User: Which surface of the target does the binder cover? The target is a type II toxin-antitoxin system death-on-curing family toxin from a Rhodothermaceae bacterium, possibly just one domain of it, and the binder is a 90-residue minibinder.

Target sequence: MITRDHYRVELRDALRANQLAVGAKSRVLRESDLLSALGRPYHGYHESIYEKAAALVHAIIFNHAFFDGNKRTALYLVELLLKKSGYKLLGSDAEIYQNFCFVAAGKLSYEGLKEWLESIIVPLD

Starting binder: MSRRKRFLEYMKKFPEFVELIKLMKENGLSDDEIVDILMQLFQVMLKHGDDADVDFLKNALVEYAKKNNIDVTEEQAEEYVKKFLGFFKN

Structure prediction before any mutation:
Amino acid sequence: MITRDHYRVELRDALRANQLAVGAKSRVLRESDLLSALGRPYHGYHESIYEKAAALVHAIIFNHAFFDGNKRTALYLVELLLKKSGYKLLGSDAEIYQNFCFVAAGKLSYEGLKEWLESIIVPLD
Amino acid sequence: MSRRKRFLEYMKKFPEFVELIKLMKENGLSDDEIVDILMQLFQVMLKHGDDADVDFLKNALVEYAKKNNIDVTEEQAEEYVKKFLGFFKN
Repeated sequence: MITRDHYRVELRDALRANQLAVGAKSRVLRESDLLSALGRPYHGYHESIYEKAAALVHAIIFNHAFFDGNKRTALYLVELLLKKSGYKLLGSDAEIYQNFCFVAAGKLSYEGLKEWLESIIVPLD
Repeated sequence: MSRRKRFLEYMKKFPEFVELIKLMKENGLSDDEIVDILMQLFQVMLKHGDDADVDFLKNALVEYAKKNNIDVTEEQAEEYVKKFLGFFKN
């Protein structure tokens, strides 16, 4: 079995992802919320890649870490986390869009997001 | 079950989307056209940001429908978008 080290998403990754999402409008809403969201995968017991990905996405989107572009930023960051950790998403764009919008509306919990991610995250070959 | 059928069945679990789907069917849209439109609206919301409004989504829907030969008037598009956005309002 090949053990994969999980990439740790850094503040500069998040700032760059939001700039890519919204351009010159990029702005952190509350720095403490952003730092909390970035640390969330590594606080408590988030051992699997699925748990880390769910924690990251849910925290960025639900806590409104940025002034705008939180859903797109979360997508860029989870793709970065996964790619640098040796994984990829198989889900269709429609599935991804639906689930991220539901997280933002408070209609999909961390656990529901994790269960869905378990179905679409696979190792890179 | 196909991803498109699974998507539509999942949306029907929410009363707000049941009403939207019913309206779209009453206006003559097929199940495939309904799935296409709903998927497009989610994609636009994901890419646009947290403050997408009725006019932006309506214009995006009208343009999408024209490109894909889906029969949607501007008035119908506005009604669909208002109901769609209602799901995301508290």

Expert: The site spans two helical stretches and their neighbouring loops, with a mix of aromatic, small and charged side chains, although the starting binder has no reliably predicted position there. All structures and outcomes here are computed, with no affinity measurement behind them. Every mutation is in the binder, and each variant is compared with the reference, the best design up to that point.

User: What does Tyr10Ile do?

Expert: Predicted binding is essentially unchanged, so the starting design remains the reference. A branched aliphatic side chain replaces an aromatic one in helix 1, and neither version docks convincingly.

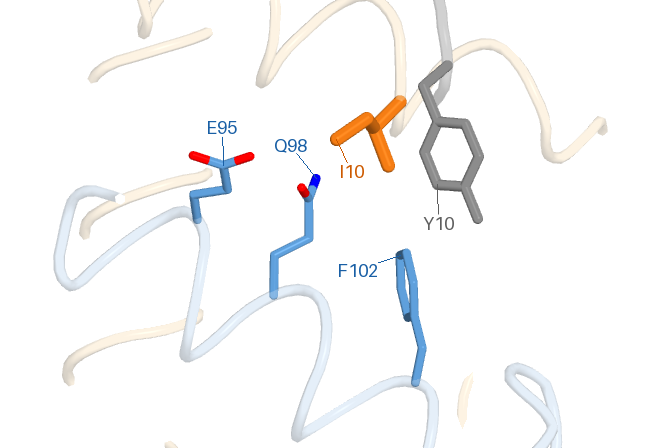
Tyr10Ile with target Glu95, Gln98 and Phe102; in close-ups the old side chain is gray, the new one orange and target residues blue. Dashes in these pictures mark polar contacts in a single prediction; the text goes by what most predictions agree on, which may be fewer bonds.

User: And Gln43Phe?

Expert: It comes out level in the prediction and is not kept. Helix 3 gains a hydrophobic ring in place of an amide, but the binder's placement stays uncertain.

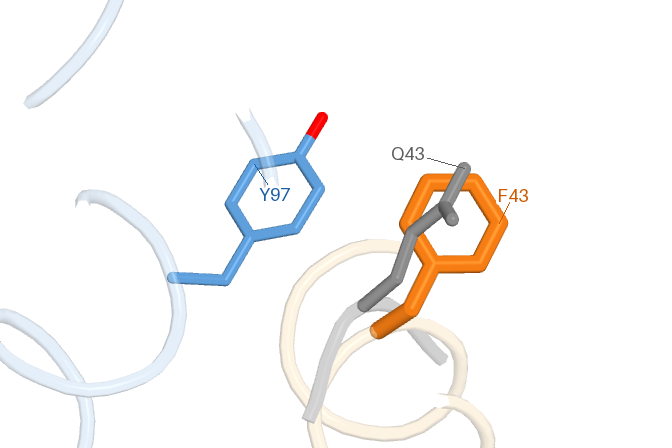
Gln43Phe with target Tyr97.

User: What about Lys47Arg/Phe87Ser?

Expert: This pair is predicted to weaken binding. It preserves a positive charge in helix 3 and removes a ring from helix 5. With no dependable pose, contacts cannot explain the loss.

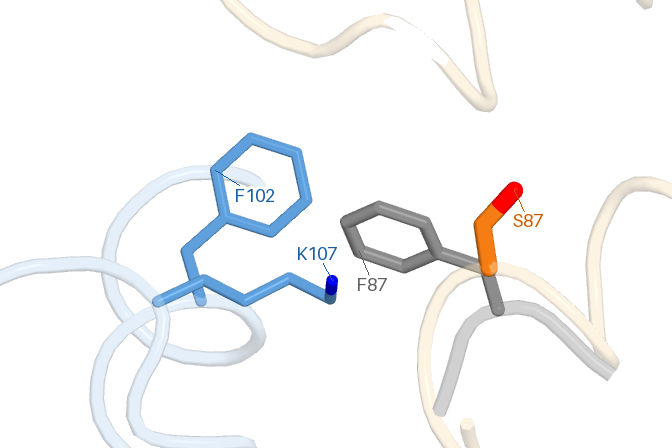
Phe87Ser with target Phe102 and Lys107.

User: How does Phe42Glu fare?

Expert: It comes out behind in the prediction. Putting a carboxylate in helix 3 may cost a useful hydrophobic surface, though the docking is too uncertain to show it.

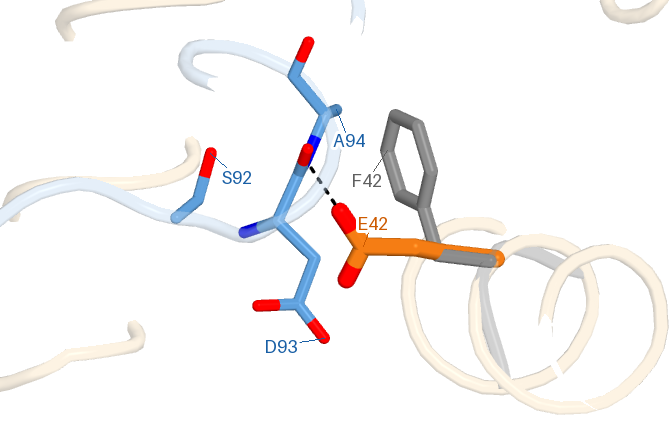
Phe42Glu with target Ser92, Asp93 and Ala94, the old binder laid onto the new pose.

User: And Phe88Asp?

Expert: The variant is predicted to bind more weakly. A short acid replaces a large nonpolar ring in helix 5, which could remove packing, but again there is no trustworthy pose to inspect.

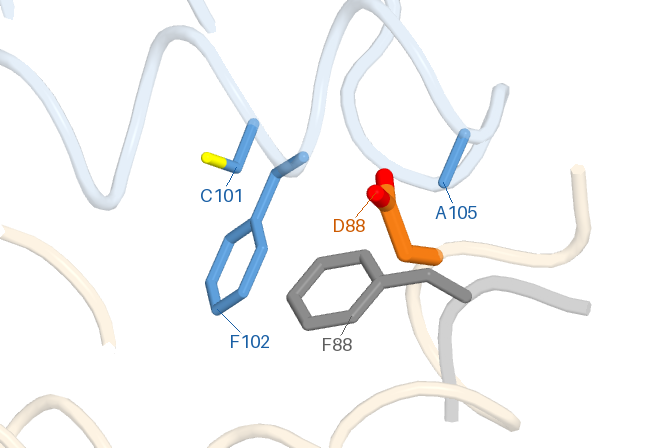
Phe88Asp with target Cys101, Phe102 and Ala105.

User: What happens with Phe7Ala/Phe42Arg?

Expert: Predicted binding weakens. Helices 1 and 3 each lose a ring, and the complex remains ill defined. Position 42 has now done poorly with either charge, although Phe7Ala may contribute here.

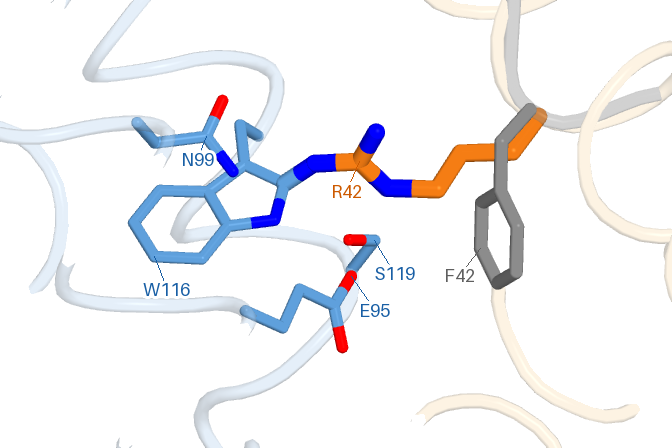
Phe42Arg with target Glu95, Asn99, Trp116 and Ser119, the old binder laid onto the new pose.

User: And Glu16Arg/Phe88Gln?

Expert: This variant falls behind in the prediction, so the starting design is still the reference. It reverses a charge in helix 2 and makes position 88 polar. Without a settled pose, the effects cannot be separated.

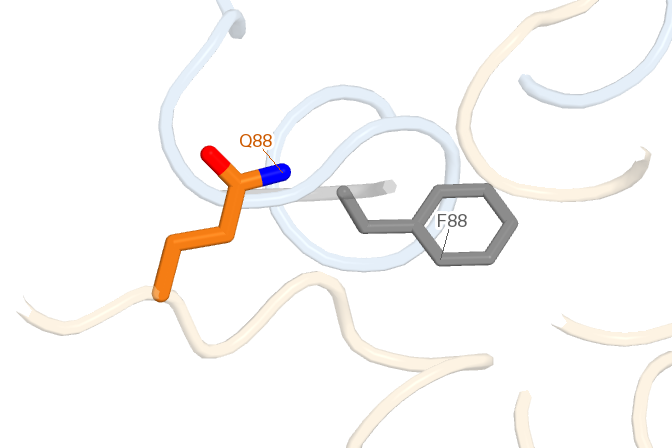
Glu16Arg/Phe88Gln, showing Phe88Gln with the old binder laid onto the new pose and no target residue close enough to draw.

User: What does Lys47Tyr do?

Expert: The modelled interface improves, and this becomes the reference. The binder now has a defined position, with Tyr47 in helix 3 lying against target Arg72 and Tyr97. A neutral ring can pack along an arginine side chain without the repulsion a lysine might meet, which may help this binder settle.

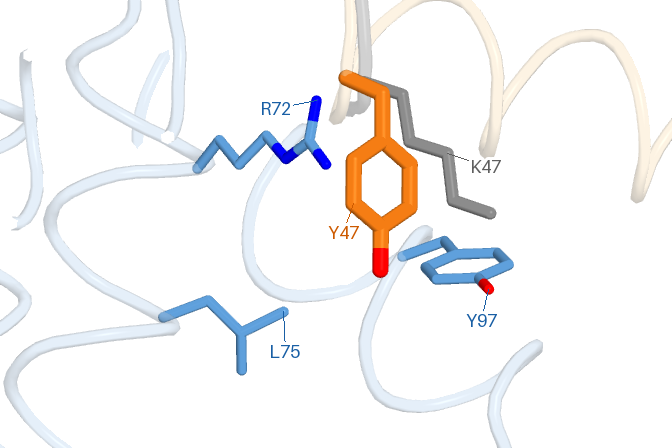
Lys47Tyr with target Arg72, Leu75 and Tyr97.

User: What about Tyr10Asn/Gln76Asp?

Expert: The pair is predicted to strengthen binding, and both mutations are carried forward. Tyr10 rests on target Gln98 and Phe102, whereas Asn10 gives up Phe102 and hydrogen-bonds to Gln98, pairing one amide with another. The backbone of binder Phe7 also bonds to Gln98, and binder Arg3 reaches target Ser92. Position 76, in helix 5, makes no lasting contact in either form, so Asn10 is the likelier contributor, though it is not tested alone.

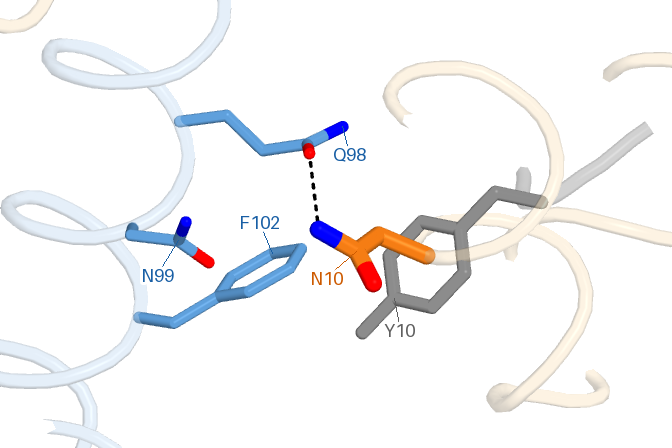
Tyr10Asn with target Gln98, Asn99 and Phe102.

User: And Tyr47Lys/Asn69Gly?

Expert: The prediction shows no real change, and the reference stands. Lys47 only grazes target Arg72 and misses Tyr97, while binder loop position 69 stays off the interface. Binder Arg3 and Leu46 lose target Ser92 and Phe100, respectively. The contacts do not explain the tie, which suggests that the ring at 47 is dispensable in this background.

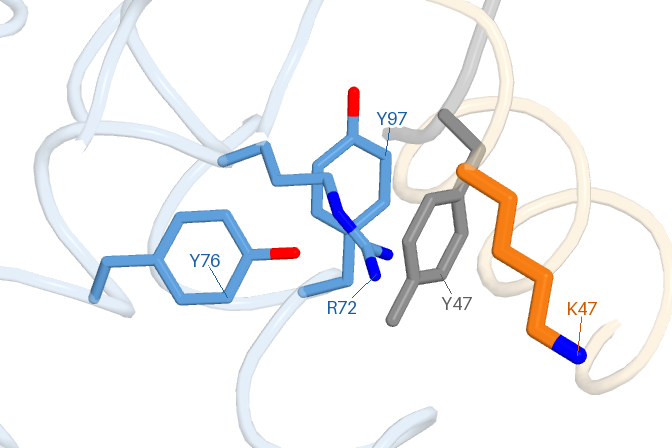
Tyr47Lys with target Arg72, Tyr76 and Tyr97.

User: How does Met11Glu/Phe88Ile fare?

Expert: The modelled interface deteriorates sharply. In helix 1, Glu11 hydrogen-bonds to target Gln98, which Met11 merely brushes. However, Phe88 covers target Cys101, Phe102 and Ala105, and Ile88 hardly reaches Cys101 and Ala105. The Arg3 and Leu46 contacts with target Ser92 and Phe100 also go. Together with the aspartate and glutamine results, this suggests that position 88 needs a broad ring, although Glu11 may share the cost.

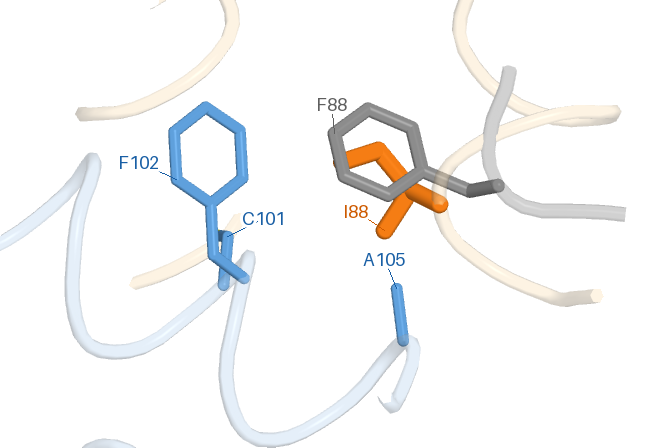
Phe88Ile with target Cys101, Phe102 and Ala105.

User: What about Arg6Gln/Phe42Ile?

Expert: This variant is predicted to bind much more weakly. Gln6, in helix 1, loses the salt bridge and packing that Arg6 has with target Glu95. Phe42 contacts target Tyr97, Gln98, Cys101 and Phe102, and Ile42 fails to reach Phe102. Binder Met11 moves onto that ring, while Leu46 leaves target Phe100. Either the missing charge pair or the smaller hydrophobic side chain could be responsible.

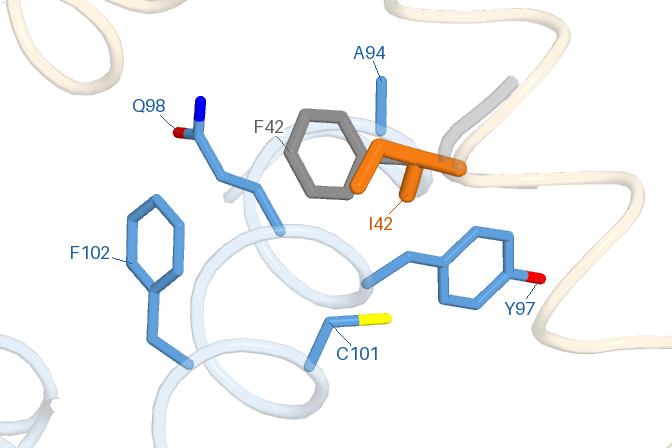
Phe42Ile with target Ala94, Tyr97, Gln98, Cys101 and Phe102.

User: And Tyr47Met/Phe87Gln?

Expert: It comes out ahead in the prediction and becomes the reference. Met47 loses target Tyr97 but still packs against Arg72 and adds a backbone hydrogen bond to it, perhaps because a flexible side chain lets the helix sit differently. Phe87 lies on target Phe102 and Lys107, while Gln87 just skims Ala105 and Lys107. Binder Arg3 also leaves target Ser92. Neither mutation can be credited alone, but the ring at 87 is evidently expendable here.

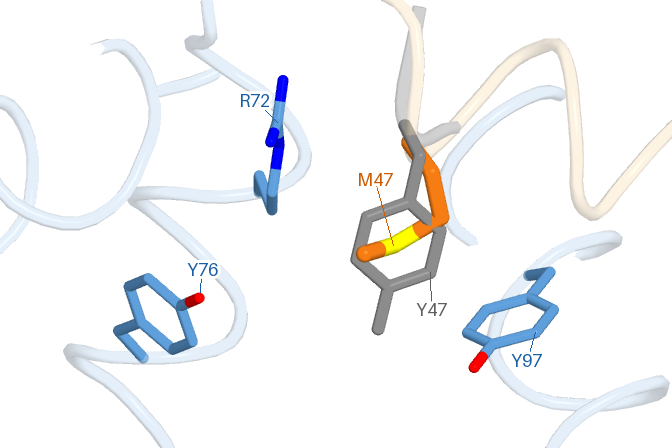
Tyr47Met with target Arg72, Tyr76 and Tyr97.

User: What does Phe14Glu/Met39Glu do?

Expert: Predicted binding weakens greatly. Phe14, in the loop after helix 1, packs against target Phe102 and Lys107. Glu14 forms a salt bridge with the lysine but abandons the ring. In helix 3, Glu39 touches target Ala94 as Met39 does. Binder Arg3 regains target Ser92, and Leu46 loses Phe100. An exposed charge pair may be poor compensation for aromatic packing, but two new acids leave the cause open.

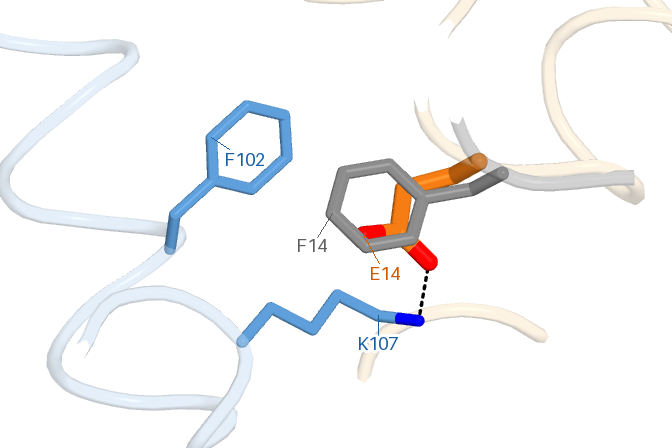
Phe14Glu with target Phe102 and Lys107.

User: And Phe14Glu/Gln43Ile?

Expert: It lands far behind in the prediction. Glu14 again pairs with target Lys107 and leaves Phe102, while Ile43 preserves the contact of Gln43 with target Tyr97. Binder Phe42 loses target Phe102, Leu46 loses Phe100, and Asp50 loses a hydrogen bond to His64. Suspicion falls on Phe14Glu, the mutation these two variants share.

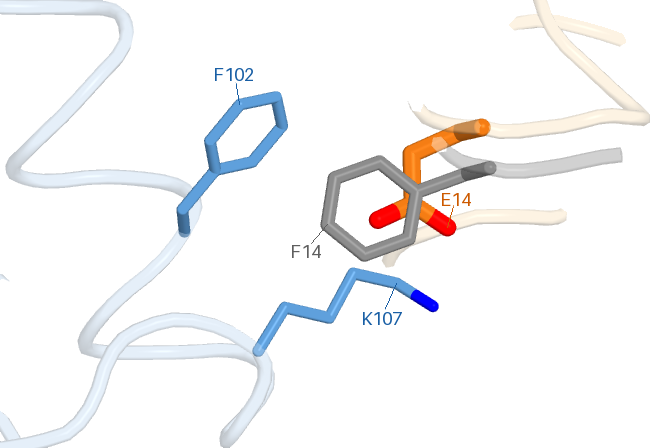
Phe14Glu with target Phe102 and Lys107.

User: What about Met39Glu/Leu46Lys?

Expert: The modelled interface deteriorates, and the reference holds. Glu39 stays on target Ala94. Leu46, in helix 3, nestles among target Lys71, Tyr97 and Phe100; of these, Lys46 keeps only Tyr97, and it forms a salt bridge with Asp93. Helix 1 gains some packing, but binder Phe42 loses target Phe102, Gln43 loses Tyr97, and Met47 loses its bond to Arg72. A charge at 46 may unseat helix 3, though Glu39 is not cleared.

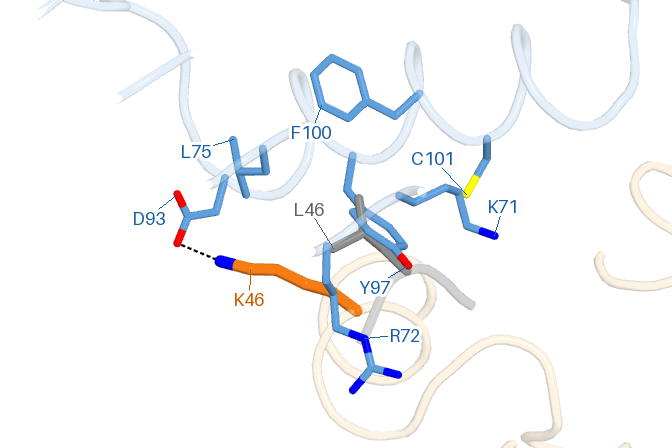
Leu46Lys with target Lys71, Arg72, Leu75, Asp93, Tyr97, Phe100 and Cys101.

User: How does Gln43Arg/Leu46Val fare?

Expert: This variant is predicted to bind more tightly and takes over as the reference. Arg43 packs on target Tyr97 as the glutamine does, and Val46 retains target Lys71 and Tyr97 while losing Phe100. Arginine can lie favorably against an aromatic ring, and valine keeps 46 nonpolar, but the contacts do not reveal why the pair gains.

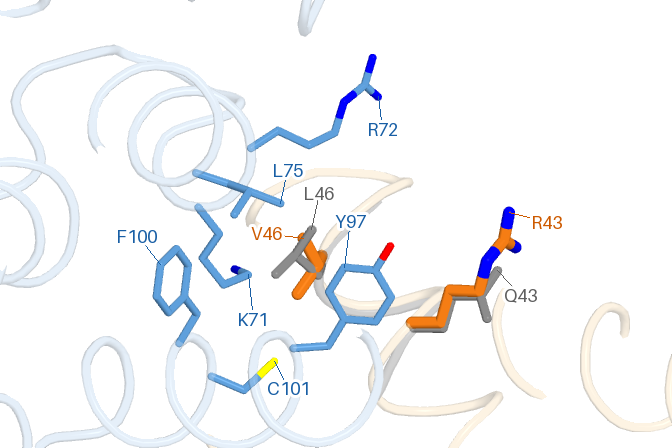
Gln43Arg/Leu46Val with target Lys71, Arg72, Leu75, Tyr97, Phe100 and Cys101.

User: And Arg43Ile/Val46Lys?

Expert: The pair is predicted to weaken binding and is dropped. Ile43 touches target Ala94 instead of Tyr97, and Lys46 trades target Lys71 for a salt bridge with Asp93 while staying on Tyr97. Binder Phe42 loses target Tyr97 and Phe102, and Met47 stops packing on Arg72. Both Lys46 variants thus disturb neighbouring contacts, hinting that the pull toward Asp93 comes at their expense.

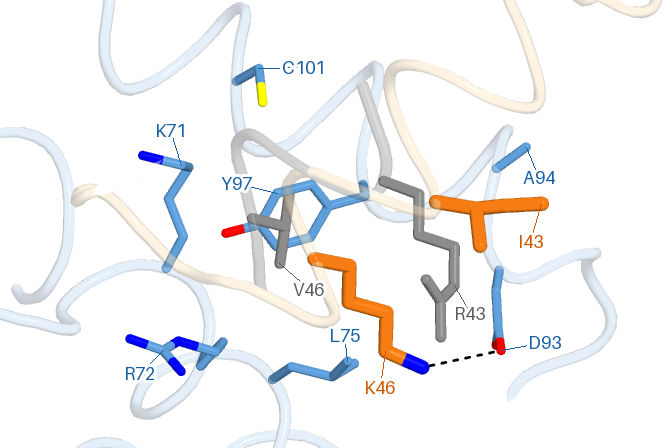
Arg43Ile/Val46Lys with target Lys71, Arg72, Leu75, Asp93, Ala94, Tyr97 and Cys101.

User: What does Phe14Glu do alone?

Expert: The modelled interface deteriorates severely. Glu14 holds neither target Phe102 nor Lys107. Binder Phe7 and Asn10 lose their hydrogen bonds to target Gln98, and Phe42 loses Phe102. This mutation alone is therefore enough for a large predicted loss. Since glutamate fares badly with or without a salt bridge, the ring probably anchors this part of the binder.

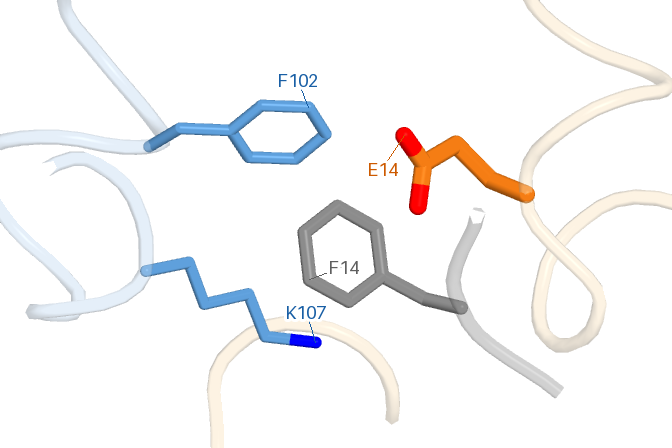
Phe14Glu with target Phe102 and Lys107.

User: Which design is best overall?

Expert: The one carrying Tyr10Asn/Gln43Arg/Leu46Val/Lys47Met/Gln76Asp/Phe87Gln. It comes out far ahead of the start in the prediction, with a confidently modelled interface.

Final binder: MSRRKRFLENMKKFPEFVELIKLMKENGLSDDEIVDILMQLFRVMVMHGDDADVDFLKNALVEYAKKNNIDVTEEDAEEYVKKFLGQFKN

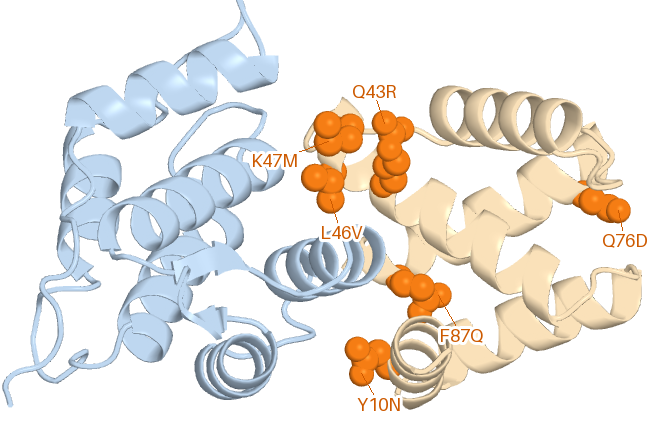
The whole final complex, with the target pale blue, the binder pale orange and side chains that differ from the start as orange spheres.

User: What does this target want from a binder?

Expert: The predictions favor aromatic cover over target Tyr97, Gln98, Cys101, Phe102 and Ala105, supplied by phenylalanines at binder positions 14, 42 and 88. Each has a single mutation showing a cost of replacing it, and even isoleucine at 42 or 88 appears only in variants that fall far behind.

On helix 3, they favor a nonpolar residue such as valine at 46, against target Lys71 and Tyr97, with arginine at 43 and methionine at 47, beside target Tyr97 and Arg72 respectively. On helix 1, they favor asparagine at 10 for target Gln98 and keeping Arg6 for Glu95. These preferences rest mostly on paired mutations. In the final model, binder Glu16 also pairs with target Lys107, and Asp50 with Lys71 while hydrogen-bonding around Asp68 to Asn70, though neither is tested alone.

The main thing to avoid is trading hydrophobic packing for charge. Glutamate at 14 and lysine at 46 can both form salt bridges, yet every variant containing either is predicted to bind more weakly.